# Side-chain changes in a nanobody designed against archaeal 30S ribosomal protein S9

Target, 30S ribosomal protein S9 from Archaea: MKIIQTSGKRKRAIARATVKPGTGVIRINGVPVPKLTPQLAKMKIEELLIIVHDEKLKTVNIDVKVSGGGSLGQIDAARIALSRAITQFLKKKTVVKNIKAYDRSMLSGDSRQVERKKWGGRKARARFQKSYR

Starting nanobody (VHH): QVQLQESGGGLVQPGGSLRLSCAASGDTFKIKLYGWYRQSPGKQRELVATILRYGGAFHVYSVKGRFTISRENAKNAWYLQMNSLKPEDTGVYYCHAFDKDGNLSWGQGTQVTVSS

The two are predicted to dock like this:
Amino acid sequence: MKIIQTSGKRKRAIARATVKPGTGVIRINGVPVPKLTPQLAKMKIEELLIIVHDEKLKTVNIDVKVSGGGSLGQIDAARIALSRAITQFLKKKTVVKNIKAYDRSMLSGDSRQVERKKWGGRKARARFQKSYR
Amino acid sequence: QVQLQESGGGLVQPGGSLRLSCAASGDTFKIKLYGWYRQSPGKQRELVATILRYGGAFHVYSVKGRFTISRENAKNAWYLQMNSLKPEDTGVYYCHAFDKDGNLSWGQGTQVTVSS
Repeated sequence: MKIIQTSGKRKRAIARATVKPGTGVIRINGVPVPKLTPQLAKMKIEELLIIVHDEKLKTVNIDVKVSGGGSLGQIDAARIALSRAITQFLKKKTVVKNIKAYDRSMLSGDSRQVERKKWGGRKARARFQKSYR
Repeated sequence: QVQLQESGGGLVQPGGSLRLSCAASGDTFKIKLYGWYRQSPGKQRELVATILRYGGAFHVYSVKGRFTISRENAKNAWYLQMNSLKPEDTGVYYCHAFDKDGNLSWGQGTQVTVSS
């Protein structure tokens, strides 16, 4: 299996997720998800994980390193990095569909989302597909 | 704001069944994810099941096959059907909802006690 690395950003918080062969353990800054504090942070991560659950996740470990921003921004950045990592690993349309139904920002597609918009009209392509905001 | 209220808890013998209900009010059209958590005595609160507004239902392994989460669009309500209850299912059950803006709402909890 090739190593997968993804990133996520929320406000000033930046997260990087790394997927390696393993036993299904997911850690945020070294802390396994079942032991995360505060409880709200744990809940937000667990909600994502149950939605994307797949038996293949038991064959990998995912380590997320997050820094910057406040605590809520950090957990949201971690969720974005995790969402991207899991979708790249599983490569299943149903997982992508479920994450988007849950929270489209988890797969917003660009770690630079606080900077340039790729197109203005250009792009038009995205605008054409989104007839509302 | 979304406000949640649980009902349906109680005392039941092992092997029995209960149906928990969660009623939502307020800006319920914002809700994208509906769920249930439980907290057993002396343990951390744990996720039990979740259901998406426009997707499927998901259950943790320890309750799969015994518990079923479901949802009624017209009533802004969701349910946890709990069958084949065991003493280890004893705890306070909380419903919760996650909205499109990323806000988490949850109720005050309902007690479920499974004992002979």

The site is a largely helical surface where the target's hydrophobic L40, M43, I50, I51 and Y102 lie among its charged K44, E46 and E47 and polar N98. The binder's CDR1 meets target Y102, CDR2 covers the area around target I50 and I51, and CDR3 lies along the stretch from target L40 to E47. Binder framework residues Y37 and L47 also make contact.

Residues are numbered sequentially along each chain, not by an antibody scheme, and every change is in the binder. All structures and effects on binding are computed rather than measured.

## 1. F58Y

Binder F58, in CDR2, rests against target I50 and I51, and tyrosine adds a hydroxyl to its ring. Per the model, F58Y probably impairs recognition of the target, so the starting design stays. The mutant has no reliable modelled placement, but the longer, polar-tipped ring may fit poorly beside the isoleucines.

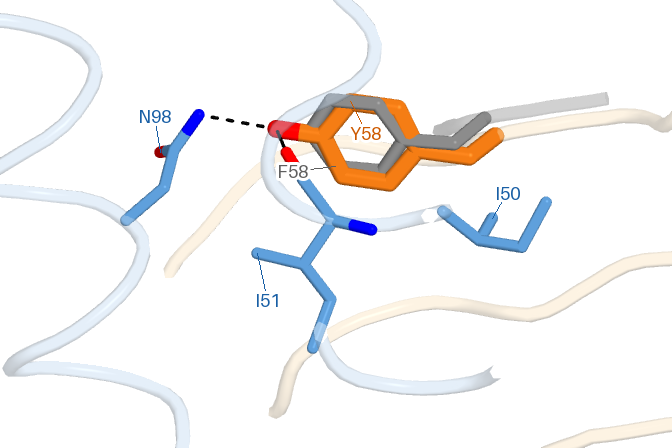
F58Y is shown with target I50, I51 and N98, with the old side chain in gray, the new one in orange and target residues in blue. Only one of the repeated predictions is pictured each time, with dashes for its possible hydrogen bonds; only those that persist from model to model count as bonds in the text.

## 2. F58E

The same ring on target I50 and I51 is replaced by a negatively charged glutamate. The F58E variant is predicted to be far less able to bind, and it is dropped. Its contacts are uncertain, though a likely cost is stripping water from a carboxylate beside hydrocarbon side chains that offer no compensation.

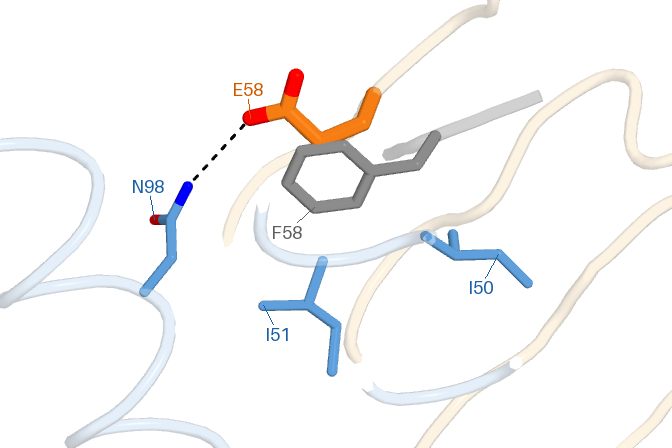
F58E is shown with target I50, I51 and N98.

## 3. L33F

Binder L33, in CDR1, lies against target Y102 and here becomes a larger, aromatic residue. Predicted binding worsens greatly, and leucine stays. The model cannot place this mutant with confidence. The position may need leucine's particular shape, which a rigid ring would not reproduce.

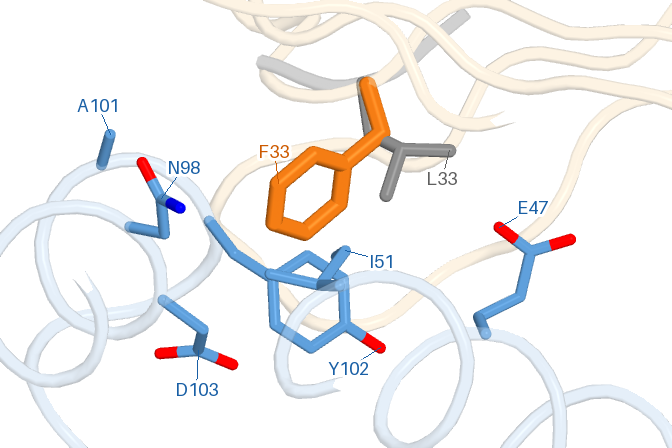
L33F, laid onto the earlier design's pose, is shown with target E47, I51, N98, A101, Y102 and D103.

## 4. L52N

Binder L52, in CDR2, touches target I51, N98 and Y102. Asparagine is similar in size but polar. Per the model, L52N probably weakens recognition, and it is not kept. No dependable complex emerges, but an amide is plausibly a poor substitute for leucine on this mostly nonpolar patch.

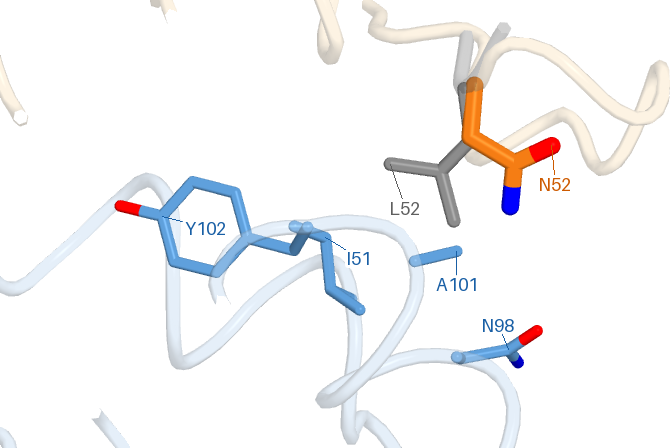
L52N, laid onto the earlier design's pose, is shown with target I51, N98, A101 and Y102.

## 5. T50S

Binder T50, in CDR2, contacts target I50, and serine removes its methyl group. The T50S variant is expected to bind about as well as the starting design, which remains the best design so far.

Serine only grazes target I50. Binder Y37 gains a hydrogen bond to target E46 and binder Y61 meets target E55, while binder L52 loses target N98. These shifts may offset one another.

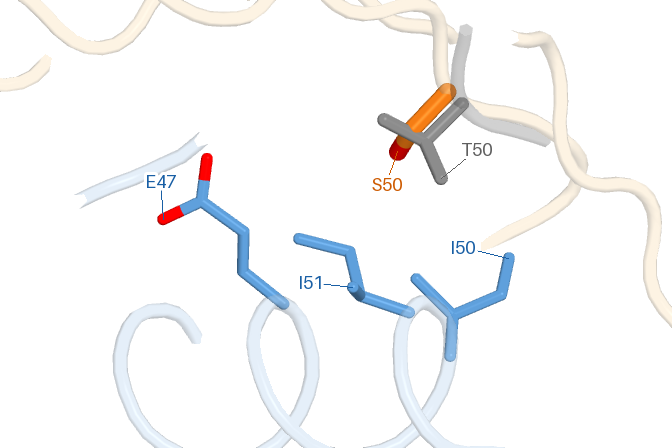
T50S is shown with target E47, I50 and I51.

## 6. Y54R

Binder Y54, in CDR2, only brushes target A101. Arginine puts a long, positively charged side chain there. Computed binding worsens, and the change is discarded. The mutant's placement is unreliable, and the marginal original contact does not explain the loss.

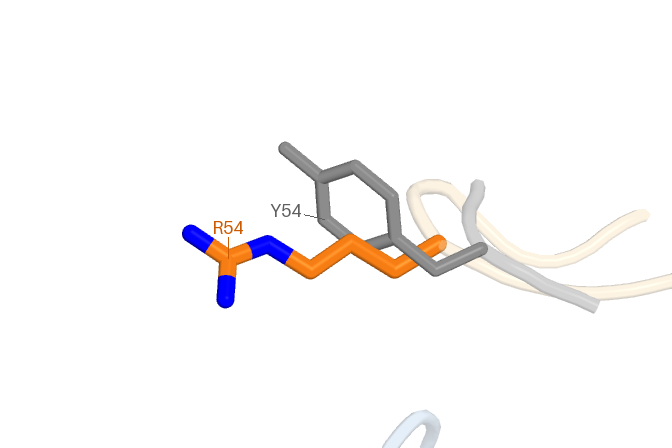
Y54R is shown with no target residue close enough to be drawn.

## 7. Y54N/L104F

Binder Y54, at the fringe of target A101, becomes a small amide, while binder L104, which sits on target L40 and M43 from CDR3, becomes aromatic. Per the model, Y54N/L104F probably enhances recognition, and it becomes the best design so far.

Binder N54 now settles against target A101. Binder F104 keeps the leucine's partners and extends to target K44 and E47, plausibly because its broad ring covers the hydrocarbon stems of these charged residues. Either change, or both, could account for the gain.

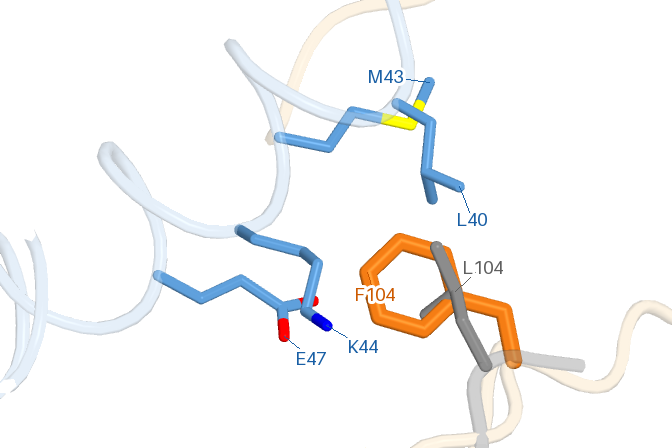
L104F is shown with target L40, M43, K44 and E47.

## 8. K32I/L33I

In CDR1, binder K32 skims target A101 and Y102, and binder L33 rests on target Y102. Both become isoleucine. The K32I/L33I variant is predicted to be far less able to bind than the best design so far, and neither change is kept.

The model finds no trustworthy arrangement. Loss of the lysine's charge could be responsible, as could branching closer to the backbone at either position, and the effects cannot be separated.

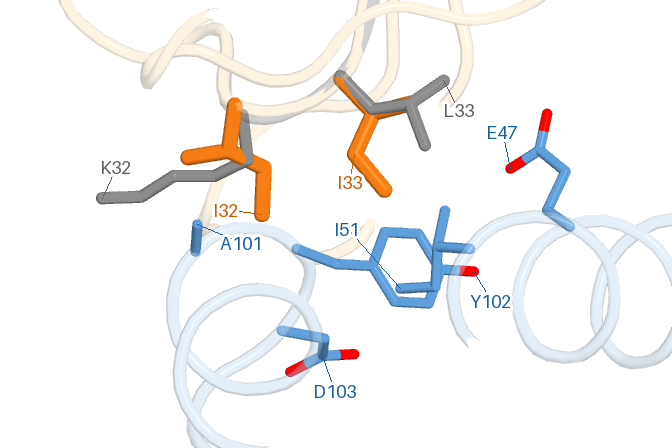
K32I/L33I, laid onto the earlier design's pose, is shown with target E47, I51, A101, Y102 and D103.

## 9. L52F/F104L

Binder L52, now against target N98 and Y102, is enlarged to phenylalanine. Binder F104, spanning target L40, M43, K44 and E47, reverts to leucine. Modelled binding falls sharply, so the binder keeps L52 and F104.

The new contacts cannot be assigned with confidence. Crowding at binder position 52 and reduced coverage at 104 are both possible, and neither is isolated here.

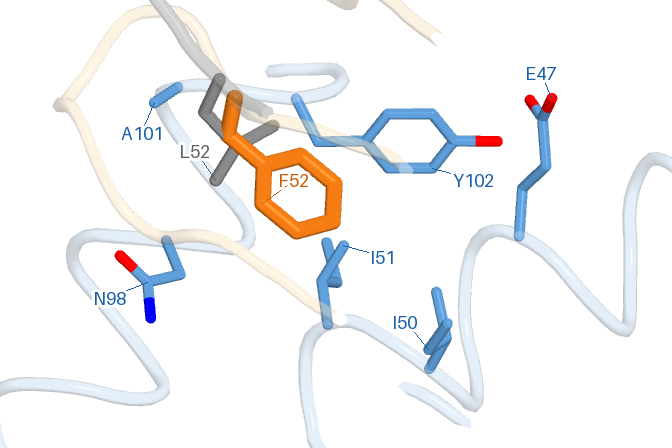
L52F, laid onto the earlier design's pose, is shown with target E47, I50, I51, N98, A101 and Y102.

## 10. K30R

Binder K30, in CDR1, has no consistent contact with the target, and arginine preserves its charge. Per the model, K30R probably leaves recognition about the same, and lysine stays. Arginine finds no steady partner either, as expected of a conservative change outside the contact surface.

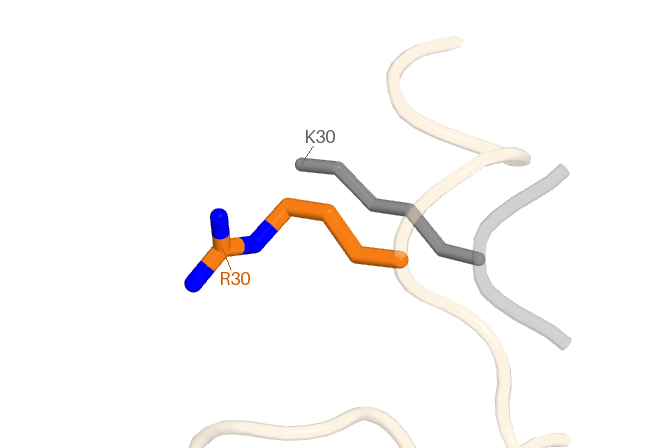
K30R is shown with no target residue near enough to be drawn.

## 11. F58S

Binder F58, which now touches target I50, I51 and N98, is cut down to serine. The F58S variant is predicted to be better able to bind, and the change joins Y54N/L104F in the best design so far.

Serine stays against target I50 and forms a hydrogen bond to its backbone. A short, neutral side chain seems to hold a hydroxyl at a suitable distance from the main chain, where tyrosine would overreach. Hydrophobic target residues can thus offer polar partners too.

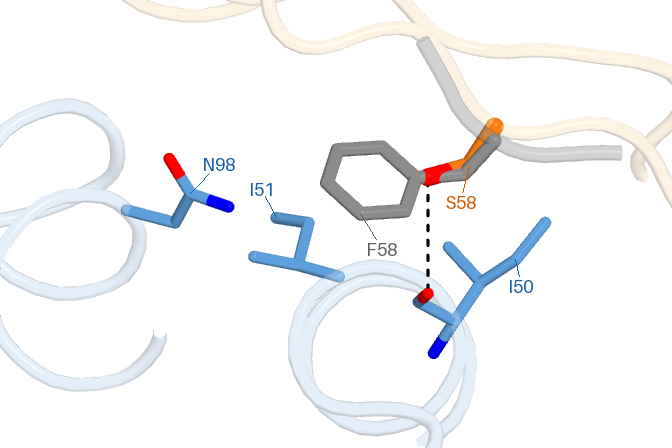
F58S is shown with target I50, I51 and N98.

## 12. S58D

Binder S58, hydrogen-bonded to the backbone of target I50, becomes aspartate. Predicted binding is much worse, and serine is retained.

Aspartate still touches target I50, but the hydrogen bond is gone. A carboxylate cannot donate a hydrogen bond to a backbone carbonyl and is costly to bury. Together with F58E, this suggests that the patch disfavors negative charge.

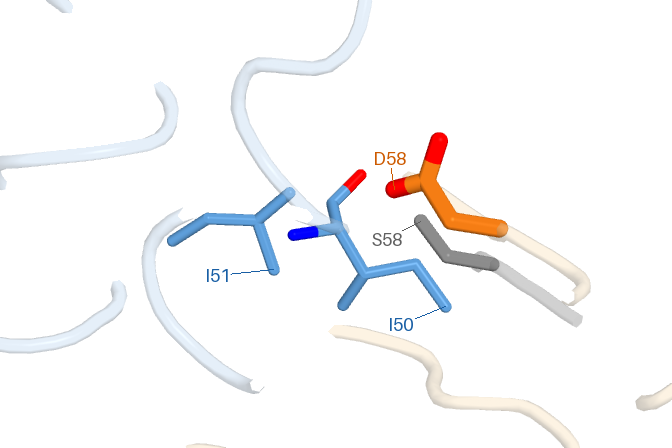
S58D is shown with target I50 and I51.

## 13. N54D

In the best design so far, binder N54 hydrogen-bonds to target N98 and lies against target A101. Aspartate keeps its shape but adds negative charge. Per the model, N54D probably impairs recognition severely, and asparagine stays.

Aspartate loses the hydrogen bond and only grazes target K97 and A101, forming no salt bridge with the lysine. The amide's ability to donate a hydrogen bond may matter, and the arginine result also fits a preference for a neutral residue.

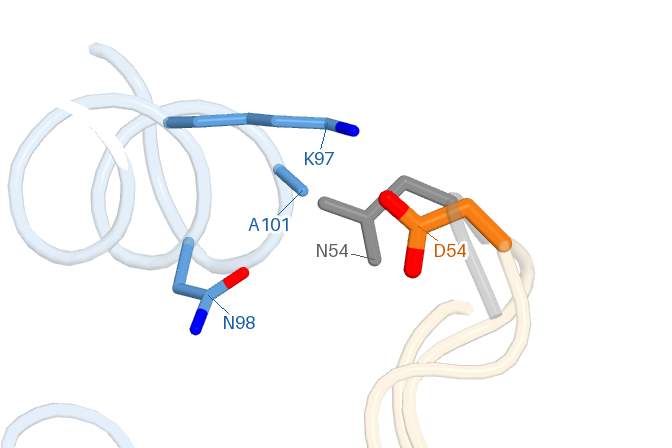
N54D is shown with target K97, N98 and A101.

## 14. F98Y

Binder F98, in CDR3, touches target K44 in the starting design but by now rests on target Y102. Tyrosine adds a hydroxyl. The F98Y variant is predicted to be far better able to bind and becomes the best design so far.

The ring lies against target Y102 and D103, and the residue forms hydrogen bonds to target R79 and D103. A hydroxyl can both accept and donate, which likely suits this oppositely charged pair. Binder N54 meanwhile loses its contact with target A101.

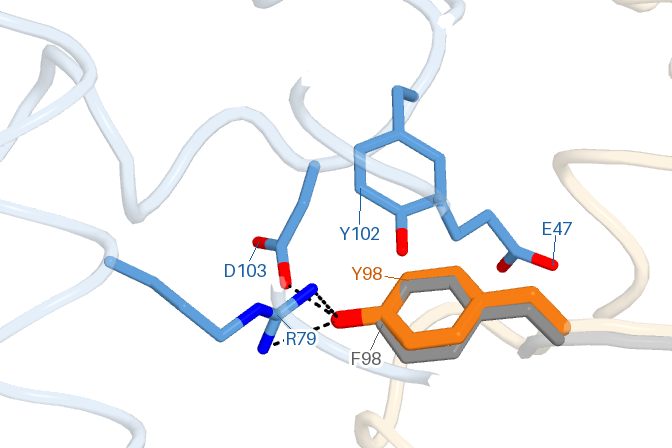
F98Y is shown with target E47, R79, Y102 and D103.

## 15. Y98E

Binder Y98, bonded to target R79 and D103 and resting on target Y102, becomes glutamate. Computed binding holds at about the same level, and tyrosine is kept.

Glutamate touches and hydrogen-bonds to target Y102 but sits near the like-charged target E47. Binder K32 gains a salt bridge to target D103 while approaching the positive target R79. Binder L47 gains contact with target E47, whereas binder L33 and L52 lose target I51 and A101, respectively. A different polar network appears to make up for the losses and repulsions.

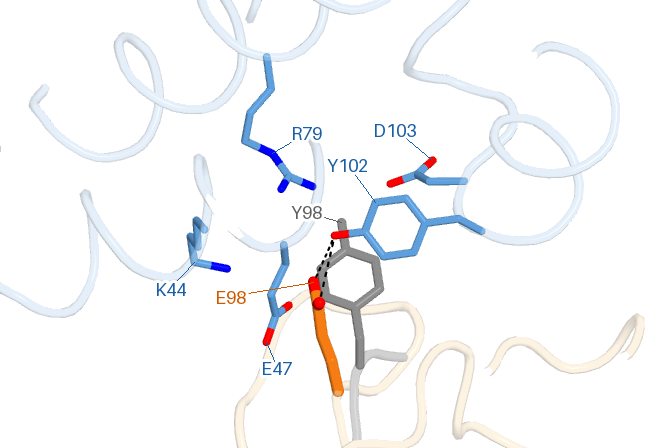
Y98E is shown with target K44, E47, R79, Y102 and D103.

## 16. H96R/Y98V

In CDR3, binder H96, which touches and hydrogen-bonds to target E47, becomes arginine. Binder Y98, engaged with target R79, Y102 and D103, becomes valine. Per the model, H96R/Y98V probably impairs recognition greatly, and neither change is kept.

Arginine forms a salt bridge with target E47, while valine merely brushes that residue and loses the tyrosine's partners. Binder Q44 loses target Q39, and target K44 loses both its hydrogen bond to the binder's G102 backbone and its contact with binder F104. The salt bridge apparently cannot repay these losses, though neither change can be blamed alone.

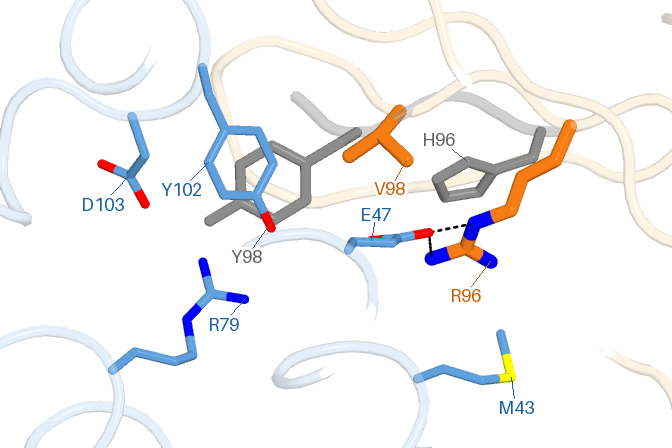
H96R/Y98V is shown with target M43, E47, R79, Y102 and D103.

## The resulting design

The best design overall carries Y54N/F58S/F98Y/L104F. It is predicted to bind far better than the starting nanobody, and its interface is modelled with confidence.

Final sequence: QVQLQESGGGLVQPGGSLRLSCAASGDTFKIKLYGWYRQSPGKQRELVATILRNGGASHVYSVKGRFTISRENAKNAWYLQMNSLKPEDTGVYYCHAYDKDGNFSWGQGTQVTVSS

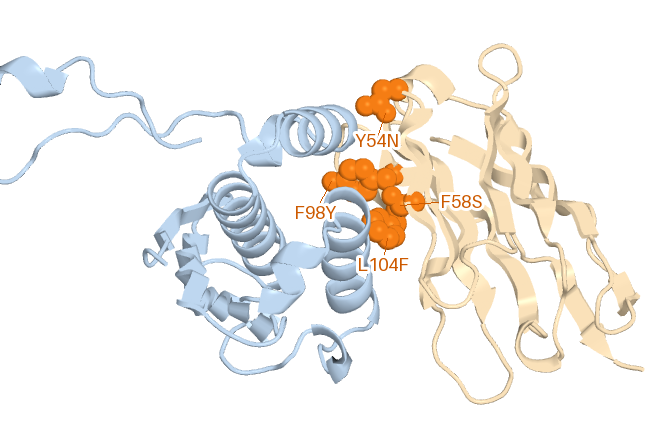
The whole final complex is shown with the target in pale blue, the binder in pale orange and the side chains that differ from the start as orange spheres.

## What this target wants from a binder

The predictions favor hydrophobic coverage combined with well-placed hydrogen bonds. Binder L33 and L52 meet target Y102, and every mutant replacing either leucine fares worse, alone or with a second change. Binder F104 covers target L40, M43, K44 and E47, although its benefit is never isolated. Binder Y37 and H96 hydrogen-bond to target E47 in both the starting and final designs.

At binder position 98, the predictions favor a side chain able to hydrogen-bond to the target: tyrosine reaches target R79 and D103, and glutamate does about as well through a different network. Position 58 does best with a small, neutral donor for the backbone of target I50, and position 54 appears to suit a neutral amide facing target N98. Binder positions 30 and 50 tolerate the conservative changes tried.

In the binder, the predictions argue against acidic residues or tyrosine at 58, charge of either sign at 54, an aromatic ring at 33, a polar amide at 52, and arginine at 96 paired with valine at 98.